# A minibinder across the strands and loops of a macro domain

A strand-borne tyrosine marked the binding site on the target, a macro domain-containing protein from Euteleostomi. The starting 71-residue minibinder met its ring from both a strand and a loop. All structures and changes in binding described here were computed, and none was checked by measurement.

Target sequence: MRHQNGSLTSSCPCLGNTLEKKGGKEFVEAVLELRKKNGPLEVAGAAVSAGHGLPAKFVIHCHSPVWGADKCEELLEKTVKNCLALADDKKLKSIAFPSIGSGRNGFPKQTAAQLILKAISNYFVSTMSSSIKTVYFVLFDSESIGIYVQEMAKLDAN

Starting binder: QSSSSLFYILELEPIKKEGDKFSYKIRAYNPKREEPLEPKEFSLESYLEILENGLKPDAIVLSEGEFDENQ

Predicted complex (target, then binder):
């Protein structure tokens, strides 16, 4: 049998080379265990694993909808809600998001930002007591940064 | 430091108000200011690197099949 580090690229179809390399064998094993117990994530679904080699205590895995699919906007909001609910279940104080939906799944950047921030706002309004003190957005380009800053300012306007 | 003043991280802190209303404290910063932010597609490797060097969040979100190269 191949050494785990040298042959991990085929061990989980939901992971690519970057996650296998950064997360290490323990992370790959945790993801495989989630898949074994729960099956593949349905659209809007989310599940939590330990972070292992990744830069967090936990990783929240989600399956965001594809732009143009039926009810894709509602499903993106539900995806975000489910991620926040898992963080609260673990009593976590902070959670970091990439721009989910606007990557390979094709949501326009403005639309994804609006839906994600709407879902976060609705979550805190509807949640009796949340442990979450901080939500981070990790962004890579000036367009995305400008969109999120603009949309976040609208939250404060009530 | 740089005239570009680009930010990789936006921080949203919900603050409970009255009834079912919230306000939000918003901060924007670049935890590593080595180069100006250039227009480019999201990279999962860059996402993880920024988090490792700038933050230690309790959780990070990963979208299946959206960002990793073998999806």
């Amino acid at each position: 049998m191949r050494h785990q580090n040298g042959s991990l690229t085929s061990s989980c179809p939901c992971l690519g080379n970057t996650l296998e390399k950064k997360g290490g064998k323990e992370f790959v094993e945790a993801v495989l265990e989630l898949r074994k117990k729960n099956g593949p994530l349905e659209v809007a679904g989310a599940a939590v694993s330990a972070g292992h080699g990744l830069p967090a205590k936990f990783v929240i895995h989600c399956h965001s909808p594809v732009w143009g699919a039926d009810k894709c906007e509602e499903l993106l909001e539900k995806t975000v809600k489910n991620c926040l609910a898992l963080a609260d279940d673990k009593k976590l104080k902070s959670i970091a998001f990439p721009s989910i939906g606007s990557g390979r799944n094709g949501f326009p950047k403005q639309t994804a930002a609006q839906l994600i921030l709407k879902a976060i706002s609705n979550y805190f309004v509807s949640t009796m007591s949340s442990s979450i003190k901080t939500v981070y957005f990790v962004l890579f380009d000036s367009e995305s940064i400008g969109i999120y800053v603009q949309e976040m300012a609208k939250l404060d306007a009530n | 430091q740089s005239s570009s003043s680009l930010f990789y991280i936006l921080e949203l802190e919900p603050i409970k108000k009255e009834g079912d209303k919230f306000s939000y404290k918003i901060r924007a910063y670049n935890p590593k200011r080595e180069e100006p932010l250039e227009p480019k597609e999201f990279s999962l490797e860059s996402y993880l690197e920024i988090l490792e060097n700038g933050l230690k969040p309790d959780a990070i979100v990963l979208s299946e099949g959206e960002f990793d190269e073998n999806q």

The binder's first strand paired with the target around that tyrosine, Tyr136. Its third strand ran between the target stretches Phe58–Cys62 and Ser94–Ala96, its second helix lay against Pro55, Val138 and Phe140, and its tail reached the Gly101–Asn105 loop. Each mutant was compared with the parent, the best design at that point. All edits were in the binder and came in groups, so individual explanations are inferences.

## The paired strands and the second helix

The L12F+Y24L+D58N mutant's predicted grip on the target was looser than the parent's. Binder Asn58 kept its backbone pairing but, being neutral, lost the salt bridge to target Lys57. Binder Phe12 lost its backbone hydrogen bond to target Val135, and binder Leu24 could not replace the tyrosine's hydrogen bond to target Ser121.

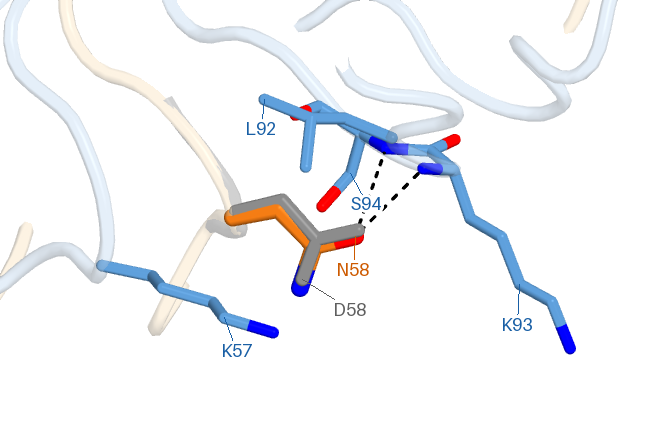
D58N is shown with target Lys57, Leu92, Lys93 and Ser94, with the old side chain gray, the new one orange and target residues blue. These views use one predicted model apiece and draw its polar contacts as dashes; the text goes by what most predictions agree on, which may be fewer bonds.

For this binder, Y24F+L51F+P57L was predicted to hinder binding. Without a hydroxyl, binder residue 24 again lacked the bond to target Ser121. Binder Phe51 traded target Pro55 for Ala96, while binder Leu57 left Ala96 and gained a backbone bond to target Lys57.

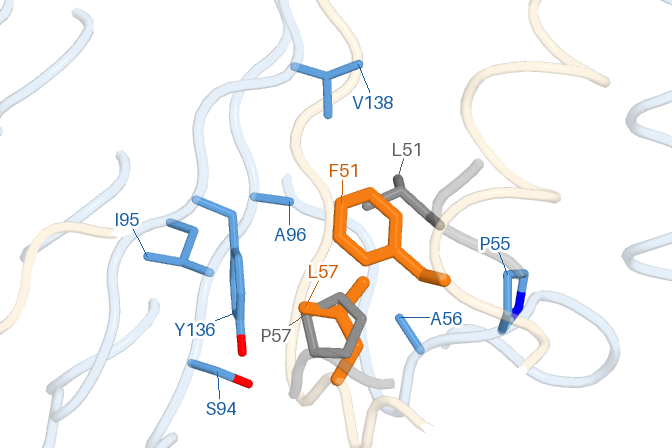
P57L and L51F are shown with target Pro55, Ala96, Tyr136 and Val138.

Against the parent, I9V+L51M+V61I was computed to bind worse. Binder Val9 still touched target Tyr136, and binder Met51 added target Ala96. Binder Ile61 gained target Ile60 but lost Ile95 and Pro98, suggesting that even one extra carbon altered the fit.

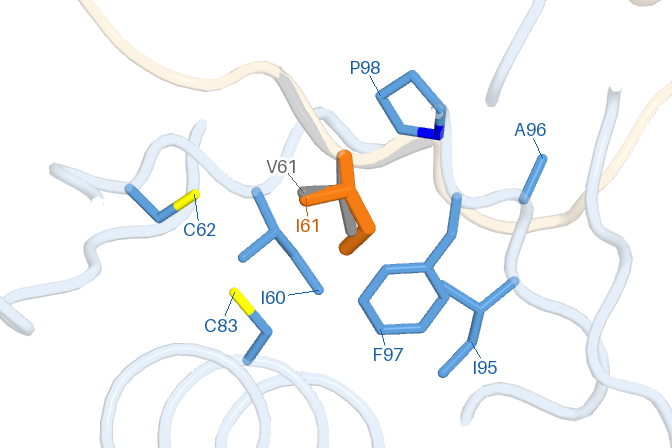
V61I is shown with target Ile60, Cys83, Ile95, Phe97 and Pro98.

L51V+D58E+V61L showed a predicted loss in affinity. The shorter binder Val51 no longer reached target Val138. Binder Glu58 lost the bridge to target Lys57 despite keeping its charge, so length probably mattered too. Binder Leu61 gained target Cys62 and Ile100, without a net benefit.

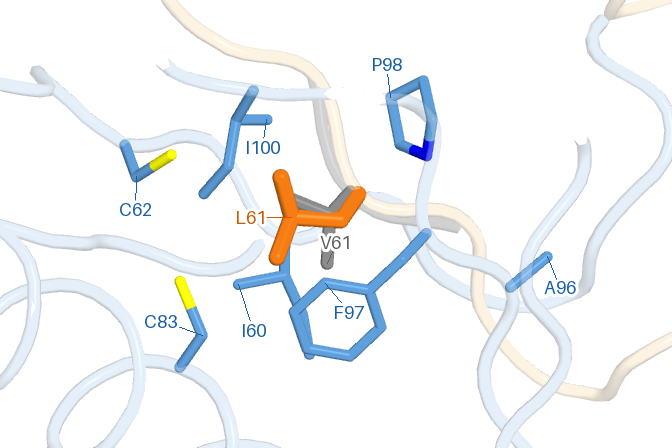
V61L is shown with target Cys62, Cys83, Phe97, Pro98 and Ile100.

The modelled grip of S46M+I50W+A59T was looser than before. Binder Met46 and Trp50 both stayed on target Phe140, but the tryptophan lost Val138. Binder Thr59 exchanged target Ile60 for Leu92 and Ile95; its branched side chain may have been awkward between the target strands.

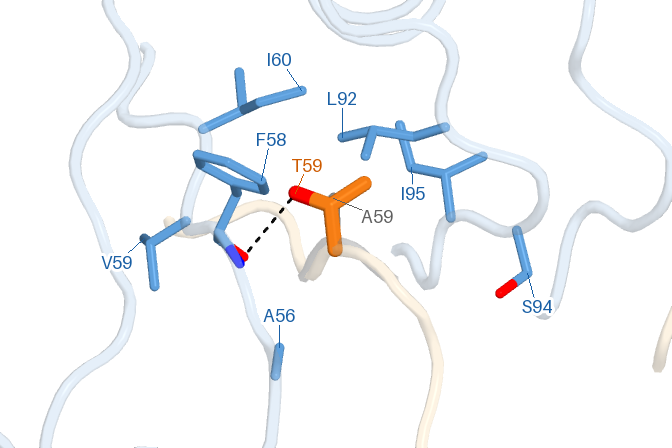
A59T is shown with target Phe58, Ile60, Leu92 and Ile95.

## The glycine-rich loop and the outer contacts

P39I+F42L+E66D was expected to hinder binding. Binder Ile39 made no lasting contact, and binder Leu42 kept target Phe140 but lost Pro98. Binder Asp66 still bonded to the glycine-rich loop's backbone but lost target Ser64 and Ile100, perhaps for lack of reach.

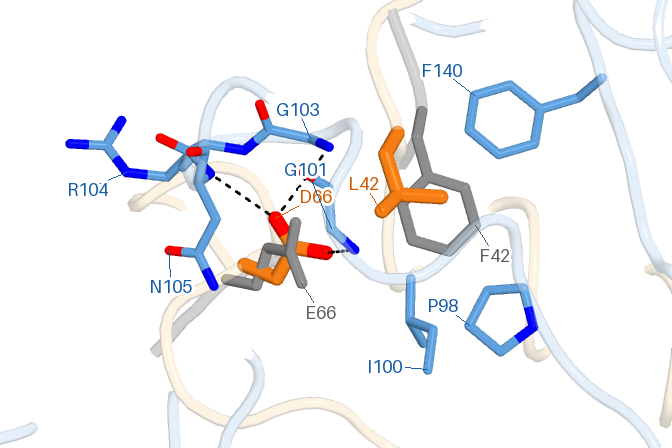
E66D and F42L are shown with target Pro98, Ile100, Gly101, Gly103 and Phe140.

Relative to the parent, E11Y+L44I+Q71E was predicted to be worse. Binder Tyr11 and Ile44 kept their predecessors' partners, and binder Glu71 gained a salt bridge to target Arg2, so the edited sites did not explain the result. Nearby, binder Leu10 lost target Tyr148 and Met152, and binder Leu12 lost target Phe137.

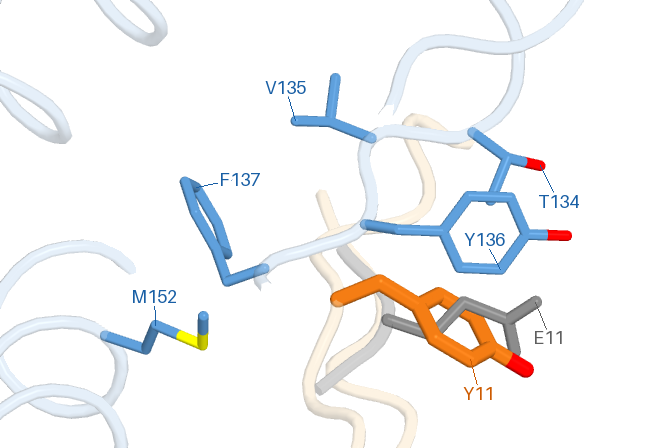
E11Y is shown with target Thr134, Val135 and Tyr136.

F22M+E41K+S63P gave a predicted gain in affinity and became the parent. The flexible binder Met22 retained target Phe124 and Val125, and binder Lys41 only grazed target Phe140. Binder Pro63 gave up a hydrogen bond to target Ser64 and moved from Ile100 to Pro98, possibly stiffening the strand's end. Binder Lys17 also gained bonds to the backbone of target Val125 and Thr127.

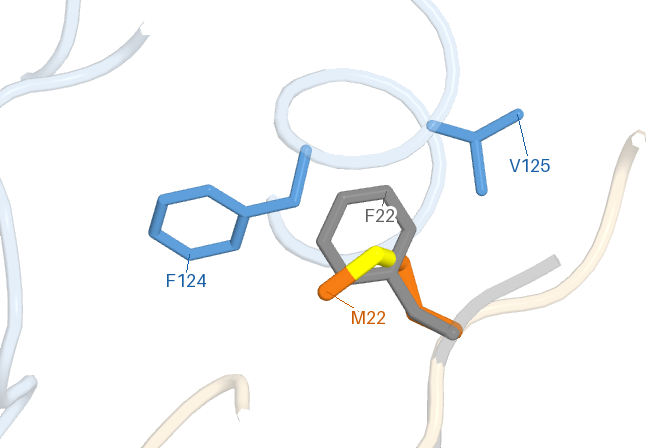
F22M is shown with target Phe124 and Val125.

P39I+Y47F+L62I had a looser predicted hold than this new parent. Binder Phe47 lacked the hydroxyl that had bonded to the backbone of target Ala96, and also lost Phe140. Binder Ile62, branching closer to the main chain than leucine, lost target Leu19. New contact between binder Ile39 and target Asp141 did not compensate.

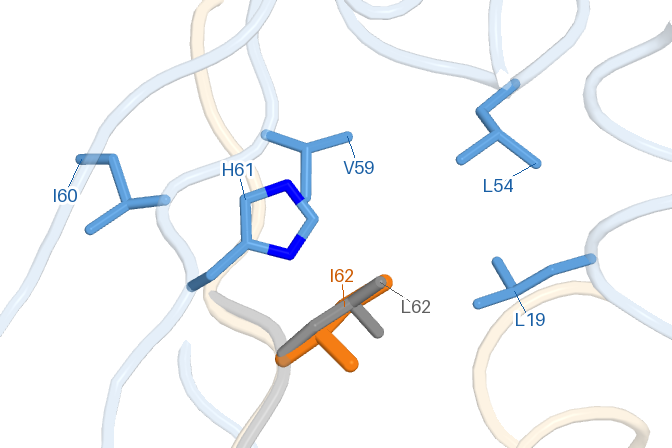
L62I is shown with target Leu19, Val59 and Ile60.

In the model, L12R+P14K+P63S hindered binding severely. Binder Arg12 kept its backbone bond but lost the nonpolar patch of target Phe137, Met152 and Leu155, an unfavorable place for a charge. Binder Lys14 left target Phe124 for the backbone of Ser130. Restoring binder Ser63 recovered the bond to target Ser64 without rescuing the mutant.

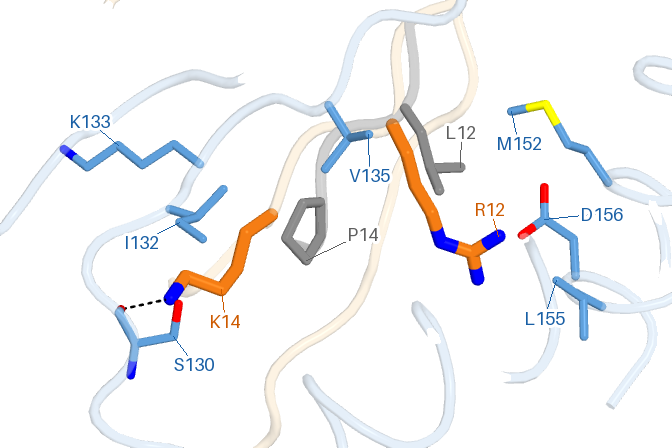
L12R and P14K are shown with target Ser130, Val135, Met152 and Leu155.

## The target's last helix and the surface around Pro55

Compared with the parent, I26R+L55V+I60L was computed to bind better, and it was carried forward. Binder Arg26 kept target Met152, added Ala153 and formed a salt bridge with Asp156, pairing a nonpolar stem with a complementary charge. Binder Leu60 added target Pro55 to Ala56 and Val59, while binder Val55 stayed on target Tyr136.

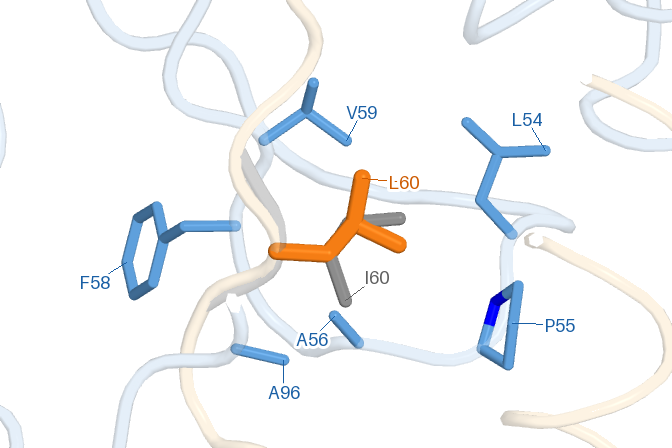
I60L is shown with target Pro55, Ala56 and Val59.

V55L+A59V+E64D brought a predicted drop in affinity. The shorter binder Asp64 lost the salt bridge to target Arg35. Binder Val59 added target Val59, Leu92 and Ile95, which may have reflected crowding, and the restored binder Leu55 still touched target Tyr136.

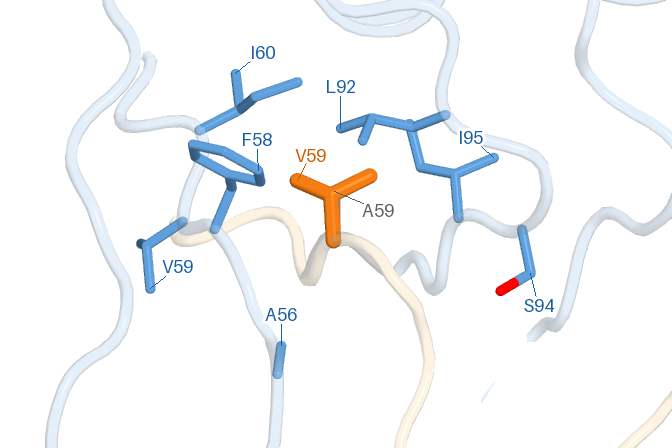
A59V is shown with target Phe58, Val59, Ile60, Leu92 and Ile95.

The computed grip of E52M+K56E+L60N was weaker than the parent's. Binder Met52 could not keep the salt bridge to target Lys22, and binder Glu56 left target Pro55. Binder Asn60 preserved the strand pairing but lost target Pro55 and Val59, as might be expected of an amide on a nonpolar surface.

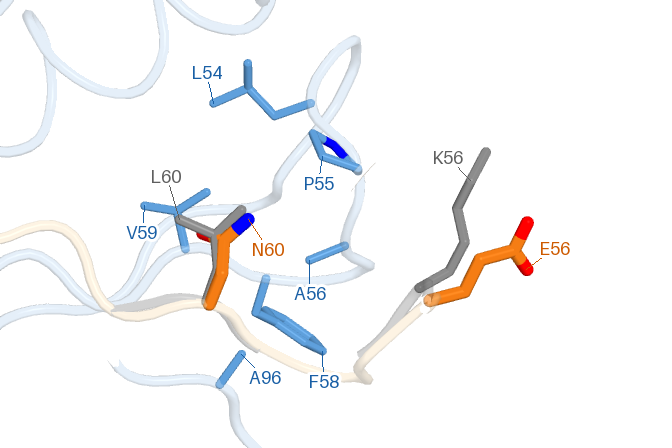
L60N and K56E are shown with target Pro55, Ala56 and Val59.

E45Q+I50N+V55E was predicted to impair binding. Binder Gln45 lost the hydrogen bond to target Thr18. Binder Asn50 traded packing on target Phe140 for a bond to the Leu139 backbone, and binder Glu55 gained one to target Tyr136. These polar groups may have cost more to strip of water than their bonds returned.

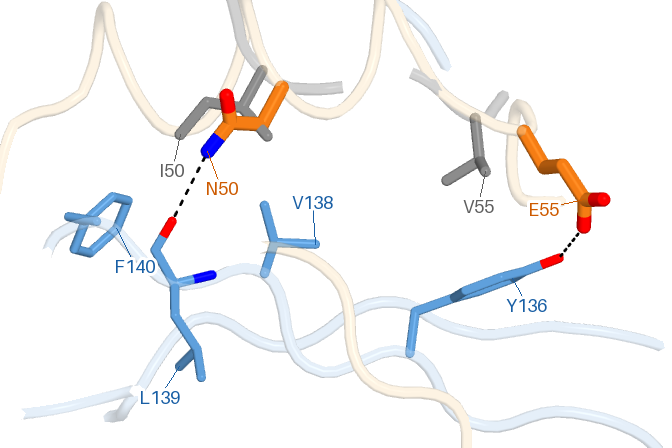
I50N and V55E are shown with target Tyr136, Val138, Leu139 and Phe140.

## The charged rim and the central strand

Against the parent, R26E+E45Y+E66H was predicted to be far worse. Binder Glu26 put a negative charge beside target Asp156, replacing attraction with likely repulsion. Binder Tyr45 lost the bond to target Thr18. Binder His66 shifted to target Pro98 and Ser99, abandoning the hydrogen bonds to Ser64 and the glycine-rich loop, whose backbone probably suited a carboxylate.

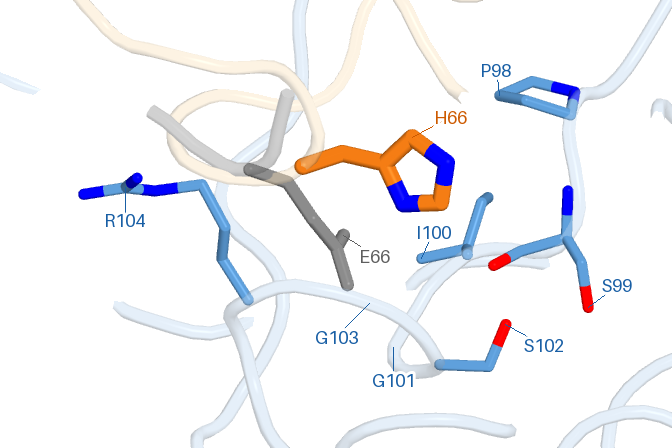
E66H is shown with target Pro98, Ser99, Gly101, Ser102, Gly103 and Arg104.

L37I+I50Q+A59Y showed a computed loss in affinity. Binder Ile37 lost target Ile145, and binder Gln50, like asparagine before it, exchanged target Phe140 for the Leu139 backbone. Binder Tyr59 extended to target Ala87, Lys90, Leu92 and Ile95, but a larger residue here again came with no overall benefit.

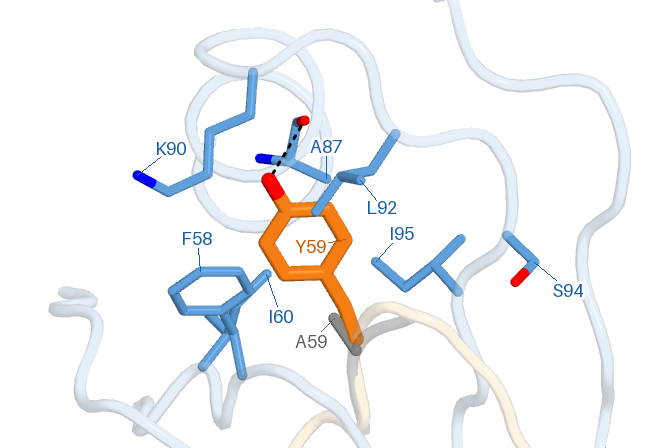
A59Y is shown with target Phe58, Ala87, Lys90, Leu92 and Ile95.

The modelled hold of M22L+L51F+L60F was far looser than the parent's. Binder Leu22 lost target Val125, binder Phe60 traded target Pro55 for Leu54, and binder Phe51 kept the same partners. These modest changes did not explain the size of the loss, although two rings near Pro55 may have crowded each other.

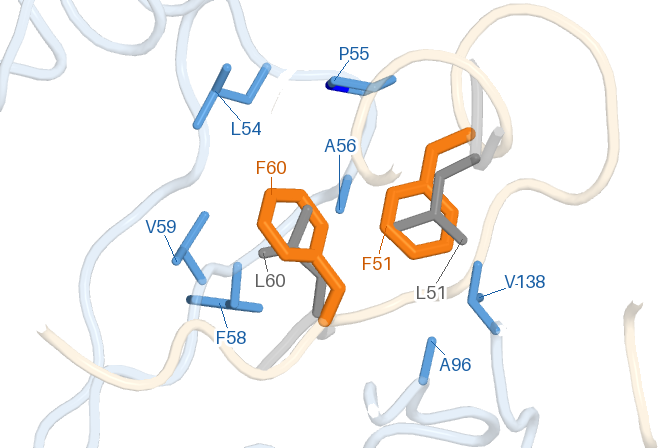
L60F and L51F are shown with target Leu54, Pro55, Ala56, Ala96 and Val138.

L12F+P57I+V61F was expected to hinder binding greatly. Binder Ile57 lost target Ile95 and Ala96 while gaining Ala56. Binder Phe12 added target Ile120 and Val135, and binder Phe61 added target Ile60 and Leu84. Both rings thus touched more of the target, but may have strained spaces better fitted by leucine and valine.

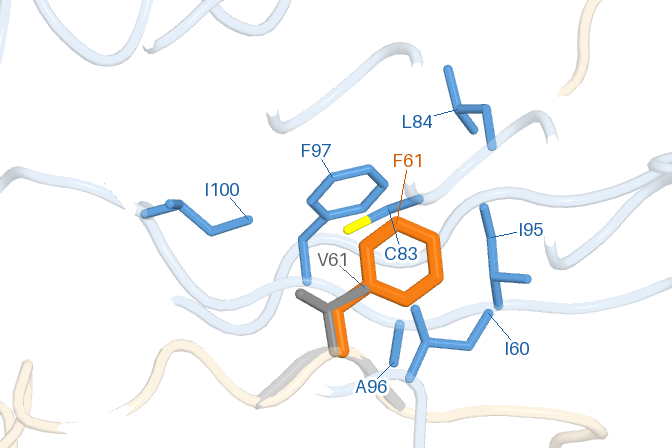
V61F is shown with target Ile60, Cys83, Leu84, Ile95 and Phe97.

## What the target wanted from a binder

The best design carried F22M+I26R+E41K+L55V+I60L+S63P. It was predicted to bind far better than the start, with a confidently modelled interface, although no edit's contribution was isolated.

Final binder: QSSSSLFYILELEPIKKEGDKMSYKRRAYNPKREEPLEPKKFSLESYLEILENGVKPDALVLPEGEFDENQ

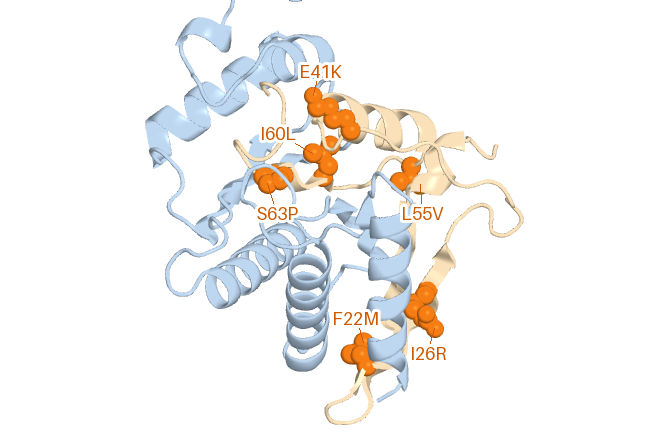
The final complex is shown with the target pale blue, the binder pale orange and the side chains that differ from the start as orange spheres.

The predictions favored an interface built on backbone pairing by binder residues 8–12 and 58–64, lined with nonpolar side chains of moderate size. Binder Leu10 and Leu12 covered the patch at target Phe137 and Met152, with Met22 on target Phe124 and Val125. Binder Ile50, Leu51 and Pro57 covered the surface from target Pro55 to Phe140. The third strand did best with a small Ala59, then Leu60, Val61, Leu62 and Pro63.

Among polar groups, the predictions favored the hydroxyls of binder Tyr24 and Tyr47 and charges of matching sign and length. Binder Arg26 met target Asp156, while binder Glu52, Asp58 and Glu64 met target Lys22, Lys57 and Arg35, respectively. Binder Glu45 bonded to target Thr18, and binder Glu66 to the glycine-rich loop.

The predictions disfavored mutants with aromatic rings at binder positions 12, 51 and 59–61, polar residues at 12, 50 and 60, an acid at 26, or shortened acids at 64 and 66. Additional contacts alone were a poor guide to predicted affinity.